User: The target is a ubiquitin-like domain-containing protein from Euteleostomi.

Target sequence: MQLTVKFLTGEHYAFSVNPSMTVTELKSQIEQKTGVSKCQQKMAVQQNGHTMELEDRRRLSDYNISEQSTVMLVVKEEQPMQIFLKNDKGVTHTYTVHPSETVRNFKEKVQQQERVPIDQQRLVYEGKQLEDGHKLCDYNIQPESTIFLLLRLRGGSSSY

Starting minibinder: SSLQRMAKAIRENRRRSAKMFRRMIRMFKHLGDRAMHREAKRRLALLFRLAREGLRGIRRSMQ

Predicted complex (target, then binder):
């Protein structure tokens, strides 16, 4: 089915979707078409004069969306946030980051501040290791929360 | 709440977008581009209409 997404600024786009699709998957299609980061997308649908926000983990079917529905998209202003890093020596430092910043870019900041080469960094947030190719907001990192720096063992061989 | 944060996001986006459209209105008036001046005014009016509709729906949902 085709779903219309309308930006607050008046632009609107149509997307081919199915009811089992998650809100996160829809946000990925919007990012591919418009360039707007998933982390900055806030979406709502109006039904019978009432507004429901589309939550990332829910499916479109949870909202009874039809081709007659219009989804409003608001591009959220990204604000920098402060987070804490507890390094391998137990010392805590403050970092200013953007939520849409890549894990790789954050590791570069950590290398500069902590003097730990990127290839030795193991960053852990709430039991999850932060991987290159993702953004900080993909891990739902909150302002003033703590990321832990652990060291990787040296000497793993390269593989293709 | 989630709806309160959405309403805040609407107001912030409206503020930023209105600044942009007002700048465009001044620029195209100065350049004498009547077609683009009229379009920028239309976009500003549309922005406020869409924001009002969104905020009204949120207020209704929070009652």
């Amino acid at each position: 089915m085709q779903l219309t997404v309308k930006f607050l600024t008046g632009e609107h786009y149509a997307f081919s979707v199915n009811p089992s699709m998650t809100v996160t998957e829809l946000k990925s299609q919007i990012e591919q078409k418009t360039g707007v980061s998933k982390c900055q997308q806030k979406m709502a649908v109006q039904q019978n004069g009432h507004t429901m926000e589309l939550e990332d983990r829910r499916r479109l079917s949870d909202y009874n969306i039809s081709e007659q529905s219009t989804v409003m998209l608001v591009v959220k202003e990204e604000q920098p946030m402060q987070i804490f890093l507890k390094n391998d020596k137990g010392v805590t430092h403050t970092y200013t980051v953007h939520p849409s910043e890549t894990v790789r870019n954050f590791k570069e900041k950590v290398q500069q501040q902590e003097r730990v080469p990127i290839d030795q960094q193991r960053l852990v947030y709430e039991g999850k290791q932060l991987e290159d190719g993702h953004k900080l907001c993909d891990y739902n990192i909150q302002p003033e929360s703590t990321i832990f720096l652990l060291l990787r063992l040296r000497g793993g061989s390269s593989s293709y | 709440s989630s709806l309160q944060r959405m309403a805040k996001a609407i107001r912030e986006n409206r503020r930023r977008s209105a600044k942009m459209f007002r700048r465009m209105i001044r620029m195209f008036k100065h350049l004498g581009d009547r077609a683009m001046h009229r379009e920028a005014k239309r976009r500003l009016a549309l922005l406020f209409r869409l924001a009002r509709e969104g905020l009204r729906g949120i207020r209704r949902s929070m009652q």

Expert: All structures and binding outcomes discussed here are computed predictions rather than measurements.

User: The first trial pairs E12Y in the binder's first helix with R60L in its second. What happens?

Expert: The pair is predicted to impair binding. In the starting design, E12 has no lasting contact with the target, while R60 hydrogen-bonds to the backbone of target G49. Leucine's side chain cannot make that bond, but the variant has no reliable placement and the effects of the two substitutions cannot be separated. The starting design remains the parent sequence.

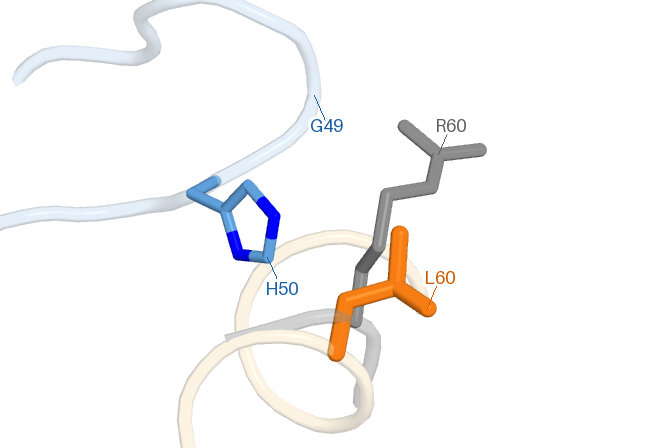
R60L near target G49 and H50, with the old side chain in gray, the new one in orange and target residues in blue. These views use one predicted model apiece and draw its polar contacts as dashes; the text goes by what most predictions agree on, which may be fewer bonds.

User: What about M6F together with R34K?

Expert: This variant is predicted to bind better, and it becomes the parent sequence. Binder M6, in the first helix, rests against target K42, M43 and V74. Phenylalanine keeps those contacts and also reaches target A44 and E53. Position 34, in the second helix, stays clear of the target as either arginine or lysine. Broader coverage by the ring is the likely cause, though this trial alone does not isolate it.

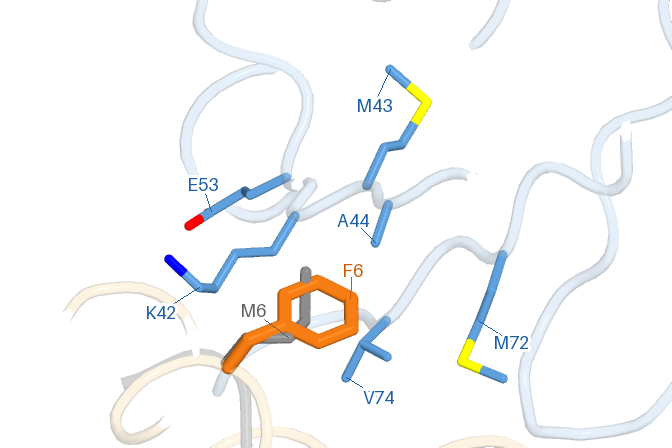
M6F beside target K42, M43, A44, E53, M72 and V74.

User: How does L50N, in the second helix, fare?

Expert: Predicted affinity is higher. Binder L50 lies against target K6 and L8. Asparagine gives up the K6 contact but stays against L8 and hydrogen-bonds to its backbone. A small amide seems to suit this spot because it can touch the leucine while satisfying a polar backbone group. L50N joins the parent sequence.

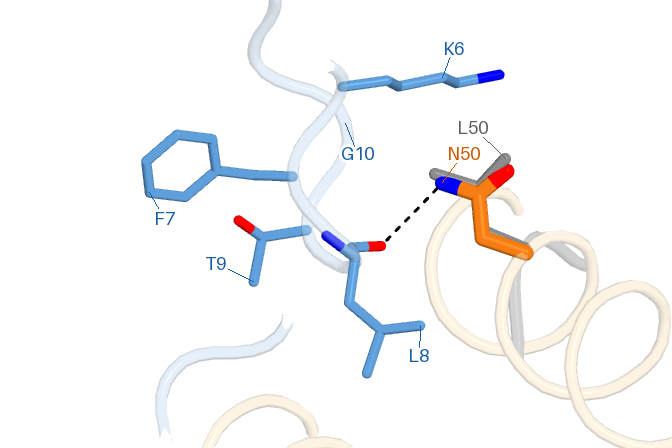
L50N beside target K6, F7, L8, T9 and G10.

User: And F6I?

Expert: It brings a large predicted loss and is dropped. Isoleucine only grazes target M43 and A44, where the ring covered a broad patch. Binder A9 also loses target K42, and binder R5 comes close to that lysine's like charge. New contacts from binder I10 to target M72 and V74 do not make up for this. A shorter, branched side chain apparently cannot span the patch.

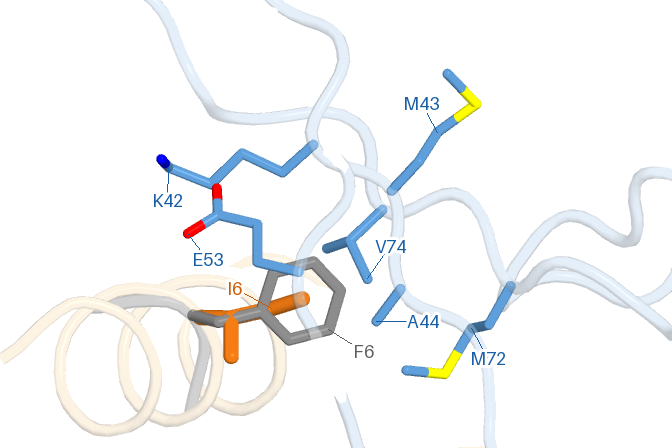
F6I beside target K42, M43, A44, E53, M72 and V74.

User: What does L47F do in the second helix?

Expert: The variant is expected to be a much weaker binder, so leucine stays. Binder L47 nestles against L8 and T9 in a target loop. With phenylalanine, the binder has no dependable position on the target. The rigid ring may be too bulky for that space, although no modelled contact confirms this.

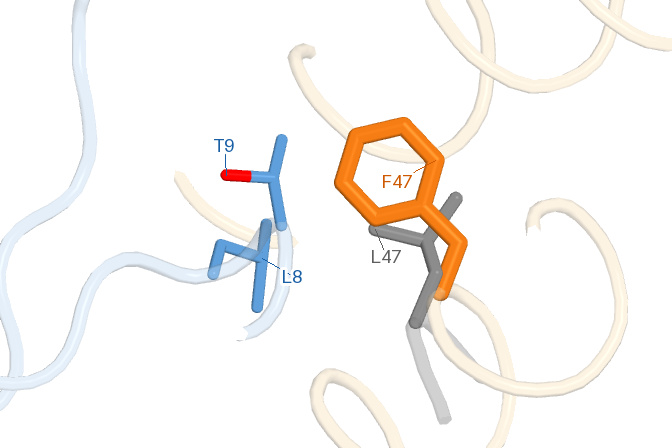
L47F beside target L8 and T9.

User: What happens with E12F?

Expert: It is predicted to bind worse and is not kept. In the parent sequence, binder E12 sits near target E77, another negative charge. Phenylalanine removes that pairing and leans on E77, but binder R16 loses both its close fit against E77 and its hydrogen bond to the backbone of target V75. The ring may be displacing a more useful neighbor.

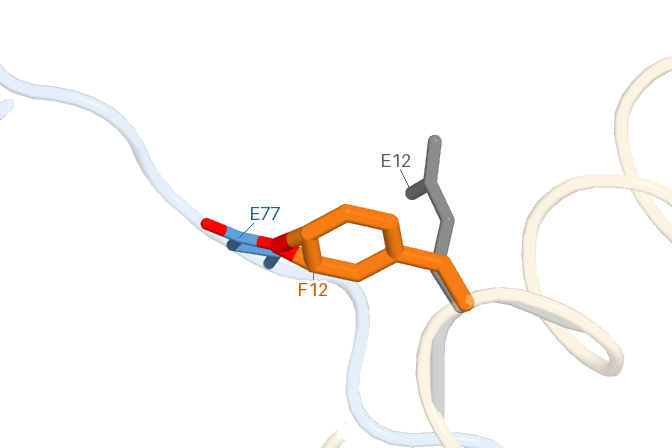
E12F near target E77.

User: And E12L at the same position?

Expert: Predicted affinity is essentially unchanged, so the parent sequence stands. Leucine removes the like charge and only brushes target E77, while binder R16 again loses its hydrogen bond to target V75. These effects may cancel, or both may be small. Losing that bond is evidently not enough by itself to explain the phenylalanine result.

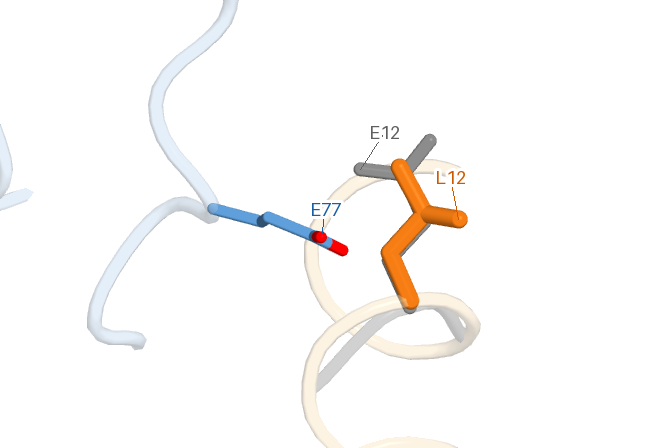
E12L near target E77.

User: What comes of I58M?

Expert: This substitution is predicted to impair binding severely, and I58 is retained. The isoleucine, near the end of the binder's second helix, presses against T51 on a target strand. With methionine, no convincing arrangement of the complex emerges. A compact, branched side chain may fit better here than a long, flexible one, but the contacts do not explain the size of the effect.

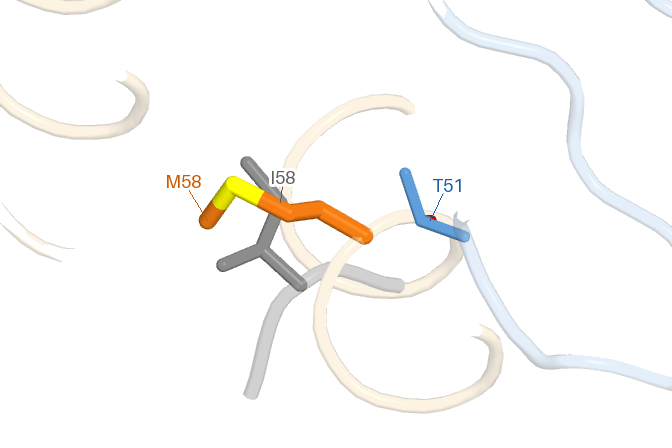
I58M near target T51, with the variant overlaid on the parent sequence's pose.

User: How about E12A?

Expert: The variant is predicted to bind about as well as the parent sequence, which stays as it is. Alanine removes the negative charge near target E77 and makes no persistent contact of its own. Together with the leucine result, this suggests that the repulsion costs little and that binder position 12 contributes little directly.

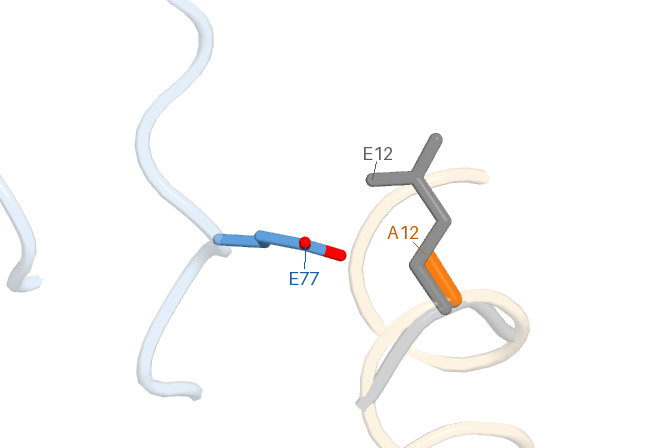
E12A near target E77.

User: What if S2E and R16Y, both in the first helix, are made together?

Expert: The result is a predicted loss, and neither is carried forward. Binder S2 hydrogen-bonds to target E53, whereas glutamate puts a negative charge near target E53 and E55. Binder Y16 still touches target E77 but lacks arginine's salt bridge to it and its hydrogen bond to the target's V75 backbone. Both substitutions look poorly matched to acidic surroundings, and either could be responsible.

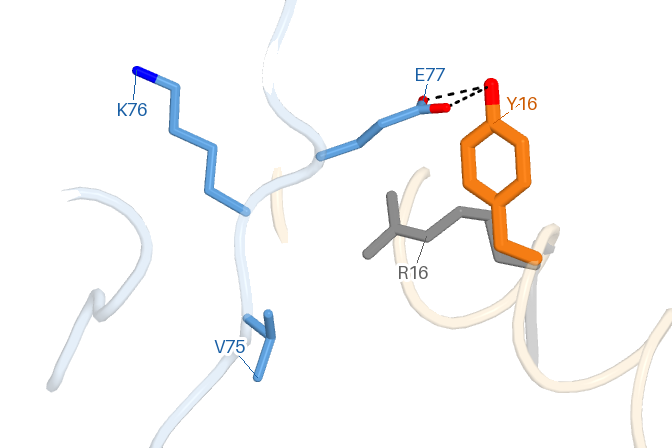
R16Y beside target V75, K76 and E77.

User: What is the effect of R14P?

Expert: Predicted affinity is far lower, so R14 stays. This binder arginine makes only glancing contact with target L8, yet the proline variant cannot be placed with any certainty. Proline lacks the backbone hydrogen that a helix needs, so it probably distorts the first helix, which presents binder F6, N13 and R16 to the target.

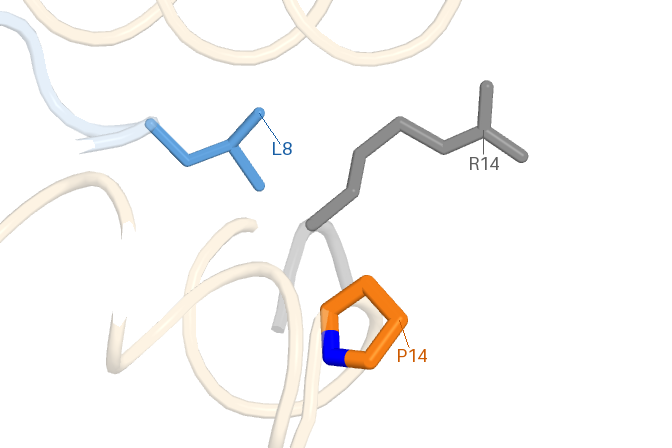
R14P near target L8, with the variant overlaid on the parent sequence's pose.

User: And S2Y?

Expert: It is expected to be a weaker binder and is set aside. Tyrosine loses the serine's hydrogen bond to target E53 and merely skims target E53 and E55. It carries a hydroxyl too, but presumably holds it too far from the helix to make the same bond.

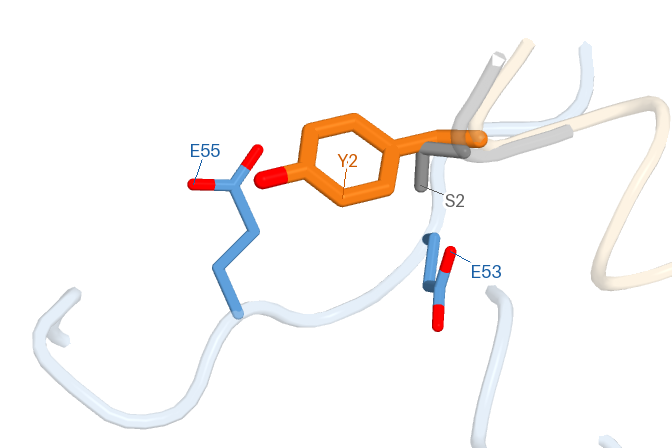
S2Y near target E53 and E55.

User: How does F6N turn out?

Expert: The variant is predicted to bind far worse, and F6 is kept. The ring's contacts with target K42, M43, A44, E53 and V74 give way to an uncertain binding arrangement. Asparagine is small and polar, so it probably cannot cover a surface that offers nonpolar side chains and the hydrocarbon stems of charged ones.

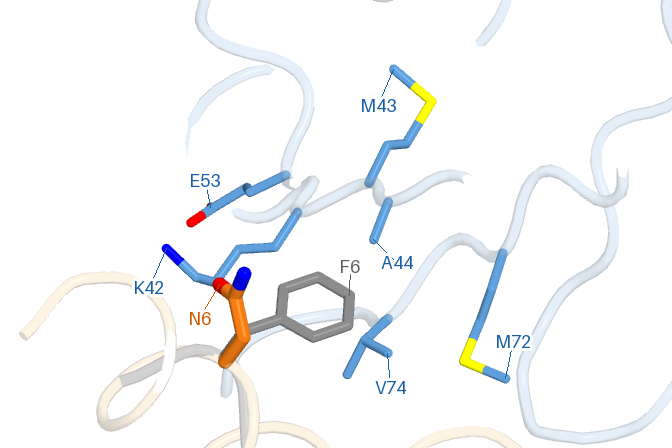
F6N near target K42, M43, A44, E53, M72 and V74, with the variant overlaid on the parent sequence's pose.

User: What about G54S, in the second helix?

Expert: Serine is predicted to impair binding, so it is not adopted. Like the glycine, it makes only faint contact with target M72. On the other helix, binder R16 loses its hydrogen bond to target V75 and its salt bridge with target E77. The hydroxyl gains no evident partner, and the local contacts do not explain that distant change.

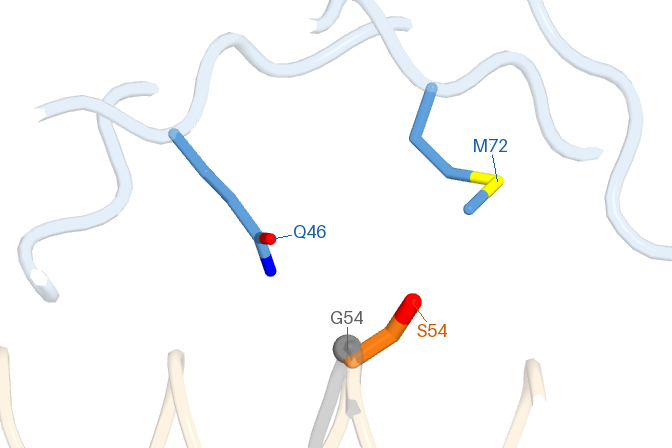
G54S near target Q46 and M72.

User: What happens when E12A is combined with N50D?

Expert: Together they give a large predicted loss, and the parent sequence is unchanged. The variant has no trustworthy position on the target. Since E12A alone is neutral, N50D is the likely cause. Binder N50 hydrogen-bonds to the backbone of target L8, and aspartate, though similar in shape, cannot donate such a bond and brings a charge that may be costly to bury.

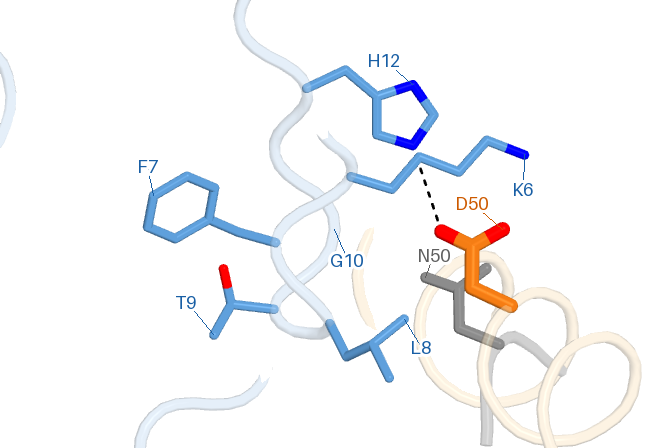
N50D beside target K6, F7, L8, T9, G10 and H12.

User: And L3K with A9G, both in the first helix?

Expert: This variant is expected to be a far weaker binder, and both substitutions are discarded. Binder L3 sits against target T51 and binder A9 against target K42, but the variant's placement is unresolved. Lysine adds charge at a nonpolar contact, while glycine removes a methyl group and tends to loosen helices. Their shares of the effect are unknown.

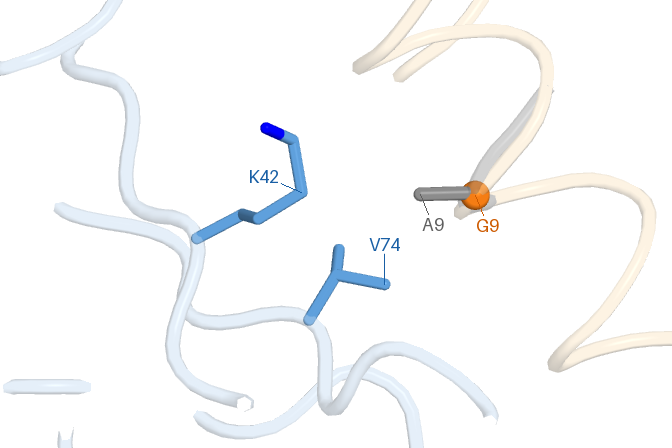
A9G near target K42 and V74, with the variant overlaid on the parent sequence's pose.

User: What does F6M do, returning that position to its starting residue?

Expert: Predicted affinity is lower, so phenylalanine stays. Methionine reaches target K42, M43, E53 and V74 but misses A44. Because binder K34 is still present, this trial isolates position 6 and supports crediting the ring for the earlier predicted gain. Methionine costs less than isoleucine or asparagine, plausibly because it is long enough to cover much of the patch.

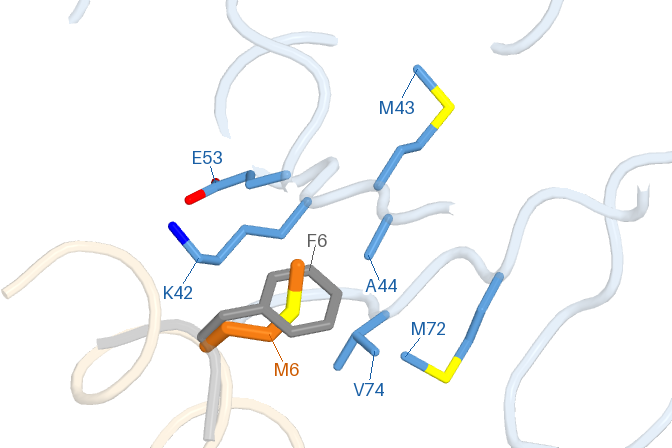
F6M beside target K42, M43, A44, E53, M72 and V74.

User: How does N50H compare?

Expert: It is predicted to bind worse, and N50 remains. Histidine keeps the hydrogen bond to the backbone of target L8 but loses the snug contact with that residue. The position seems to need both features, which asparagine alone supplies among the side chains with modelled contacts here.

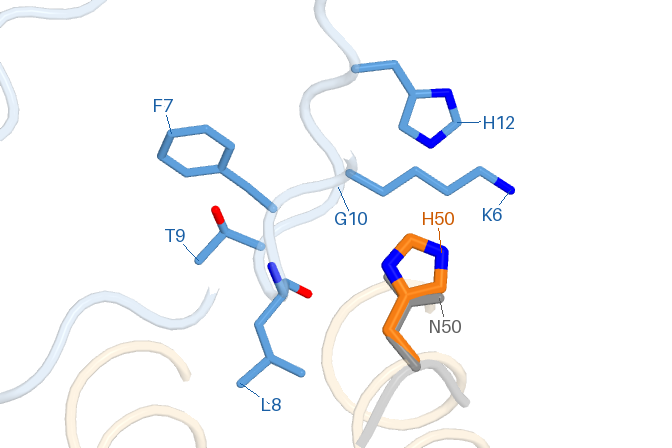
N50H beside target K6, F7, L8, T9, G10 and H12.

User: What about G54W?

Expert: Tryptophan is predicted to improve binding and enters the parent sequence. Where binder G54 hardly reaches target M72, W54 spreads across target K6, F7, L8, M72, L73 and V74. A hydrogen bond from the backbone of binder G57 to target T51 is lost, but the added contact appears to outweigh it. Glycine seems to leave a largely nonpolar space empty, which the broad indole ring fills and serine is too small and polar to use.

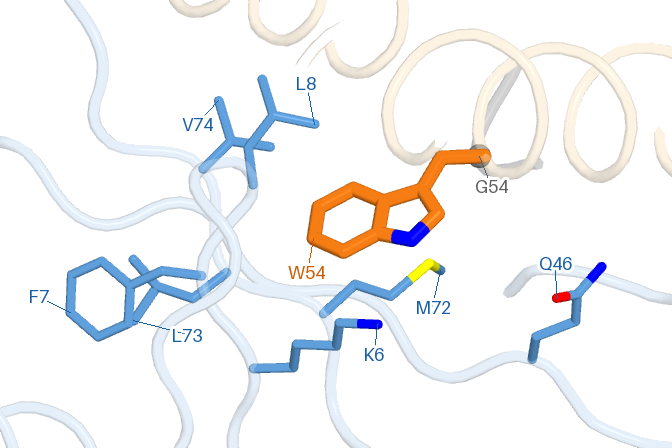
G54W beside target K6, F7, L8, Q46, M72, L73 and V74.

User: Which design is best overall?

Expert: It is the one carrying M6F, R34K, L50N and G54W. It is predicted to bind far better than the starting design, and its interface is modelled with confidence.

Final sequence: SSLQRFAKAIRENRRRSAKMFRRMIRMFKHLGDKAMHREAKRRLALLFRNAREWLRGIRRSMQ

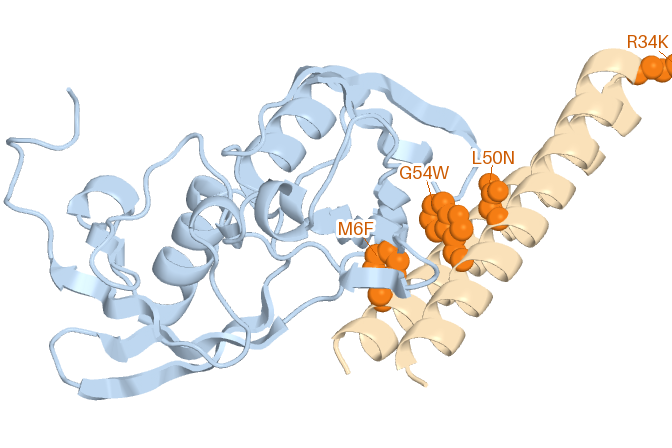
The whole final complex, with the target in pale blue, the binder in pale orange and side chains that differ from the start as orange spheres.

User: What does this target want from a binder?

Expert: The predictions favor large aromatic side chains on the target's strands. Binder F6 covers the patch around target K42, M43, A44 and V74, and binder W54 fills the space between target K6, L8, M72 and V74. At the target's L8 and T9 loop, they favor leucine at binder position 47 and a small, neutral amide at 50 that both touches L8 and bonds to its backbone. Binder L3 and I58 supply aliphatic contacts with target T51, and binder A9 meets target K42.

Polar contacts surround this core in the model. Binder S2 bonds to target E53, and binder R16 pairs with target E77 and the V75 backbone. Binder N13 and S61 bond to the backbone at target V75 and T51, and binder R15 and R43 form salt bridges with target E77 and E11, though no trial tests those positions.

The predictions disfavor shorter or polar side chains at binder position 6, tyrosine at 2, phenylalanine at 12 or 47, histidine and probably aspartate at 50, serine at 54, methionine at 58, and proline within the first helix. Added bulk is favored where there is an open, largely nonpolar surface to cover, and elsewhere the predictions favor side chains that preserve the close fit and polar bonds already there.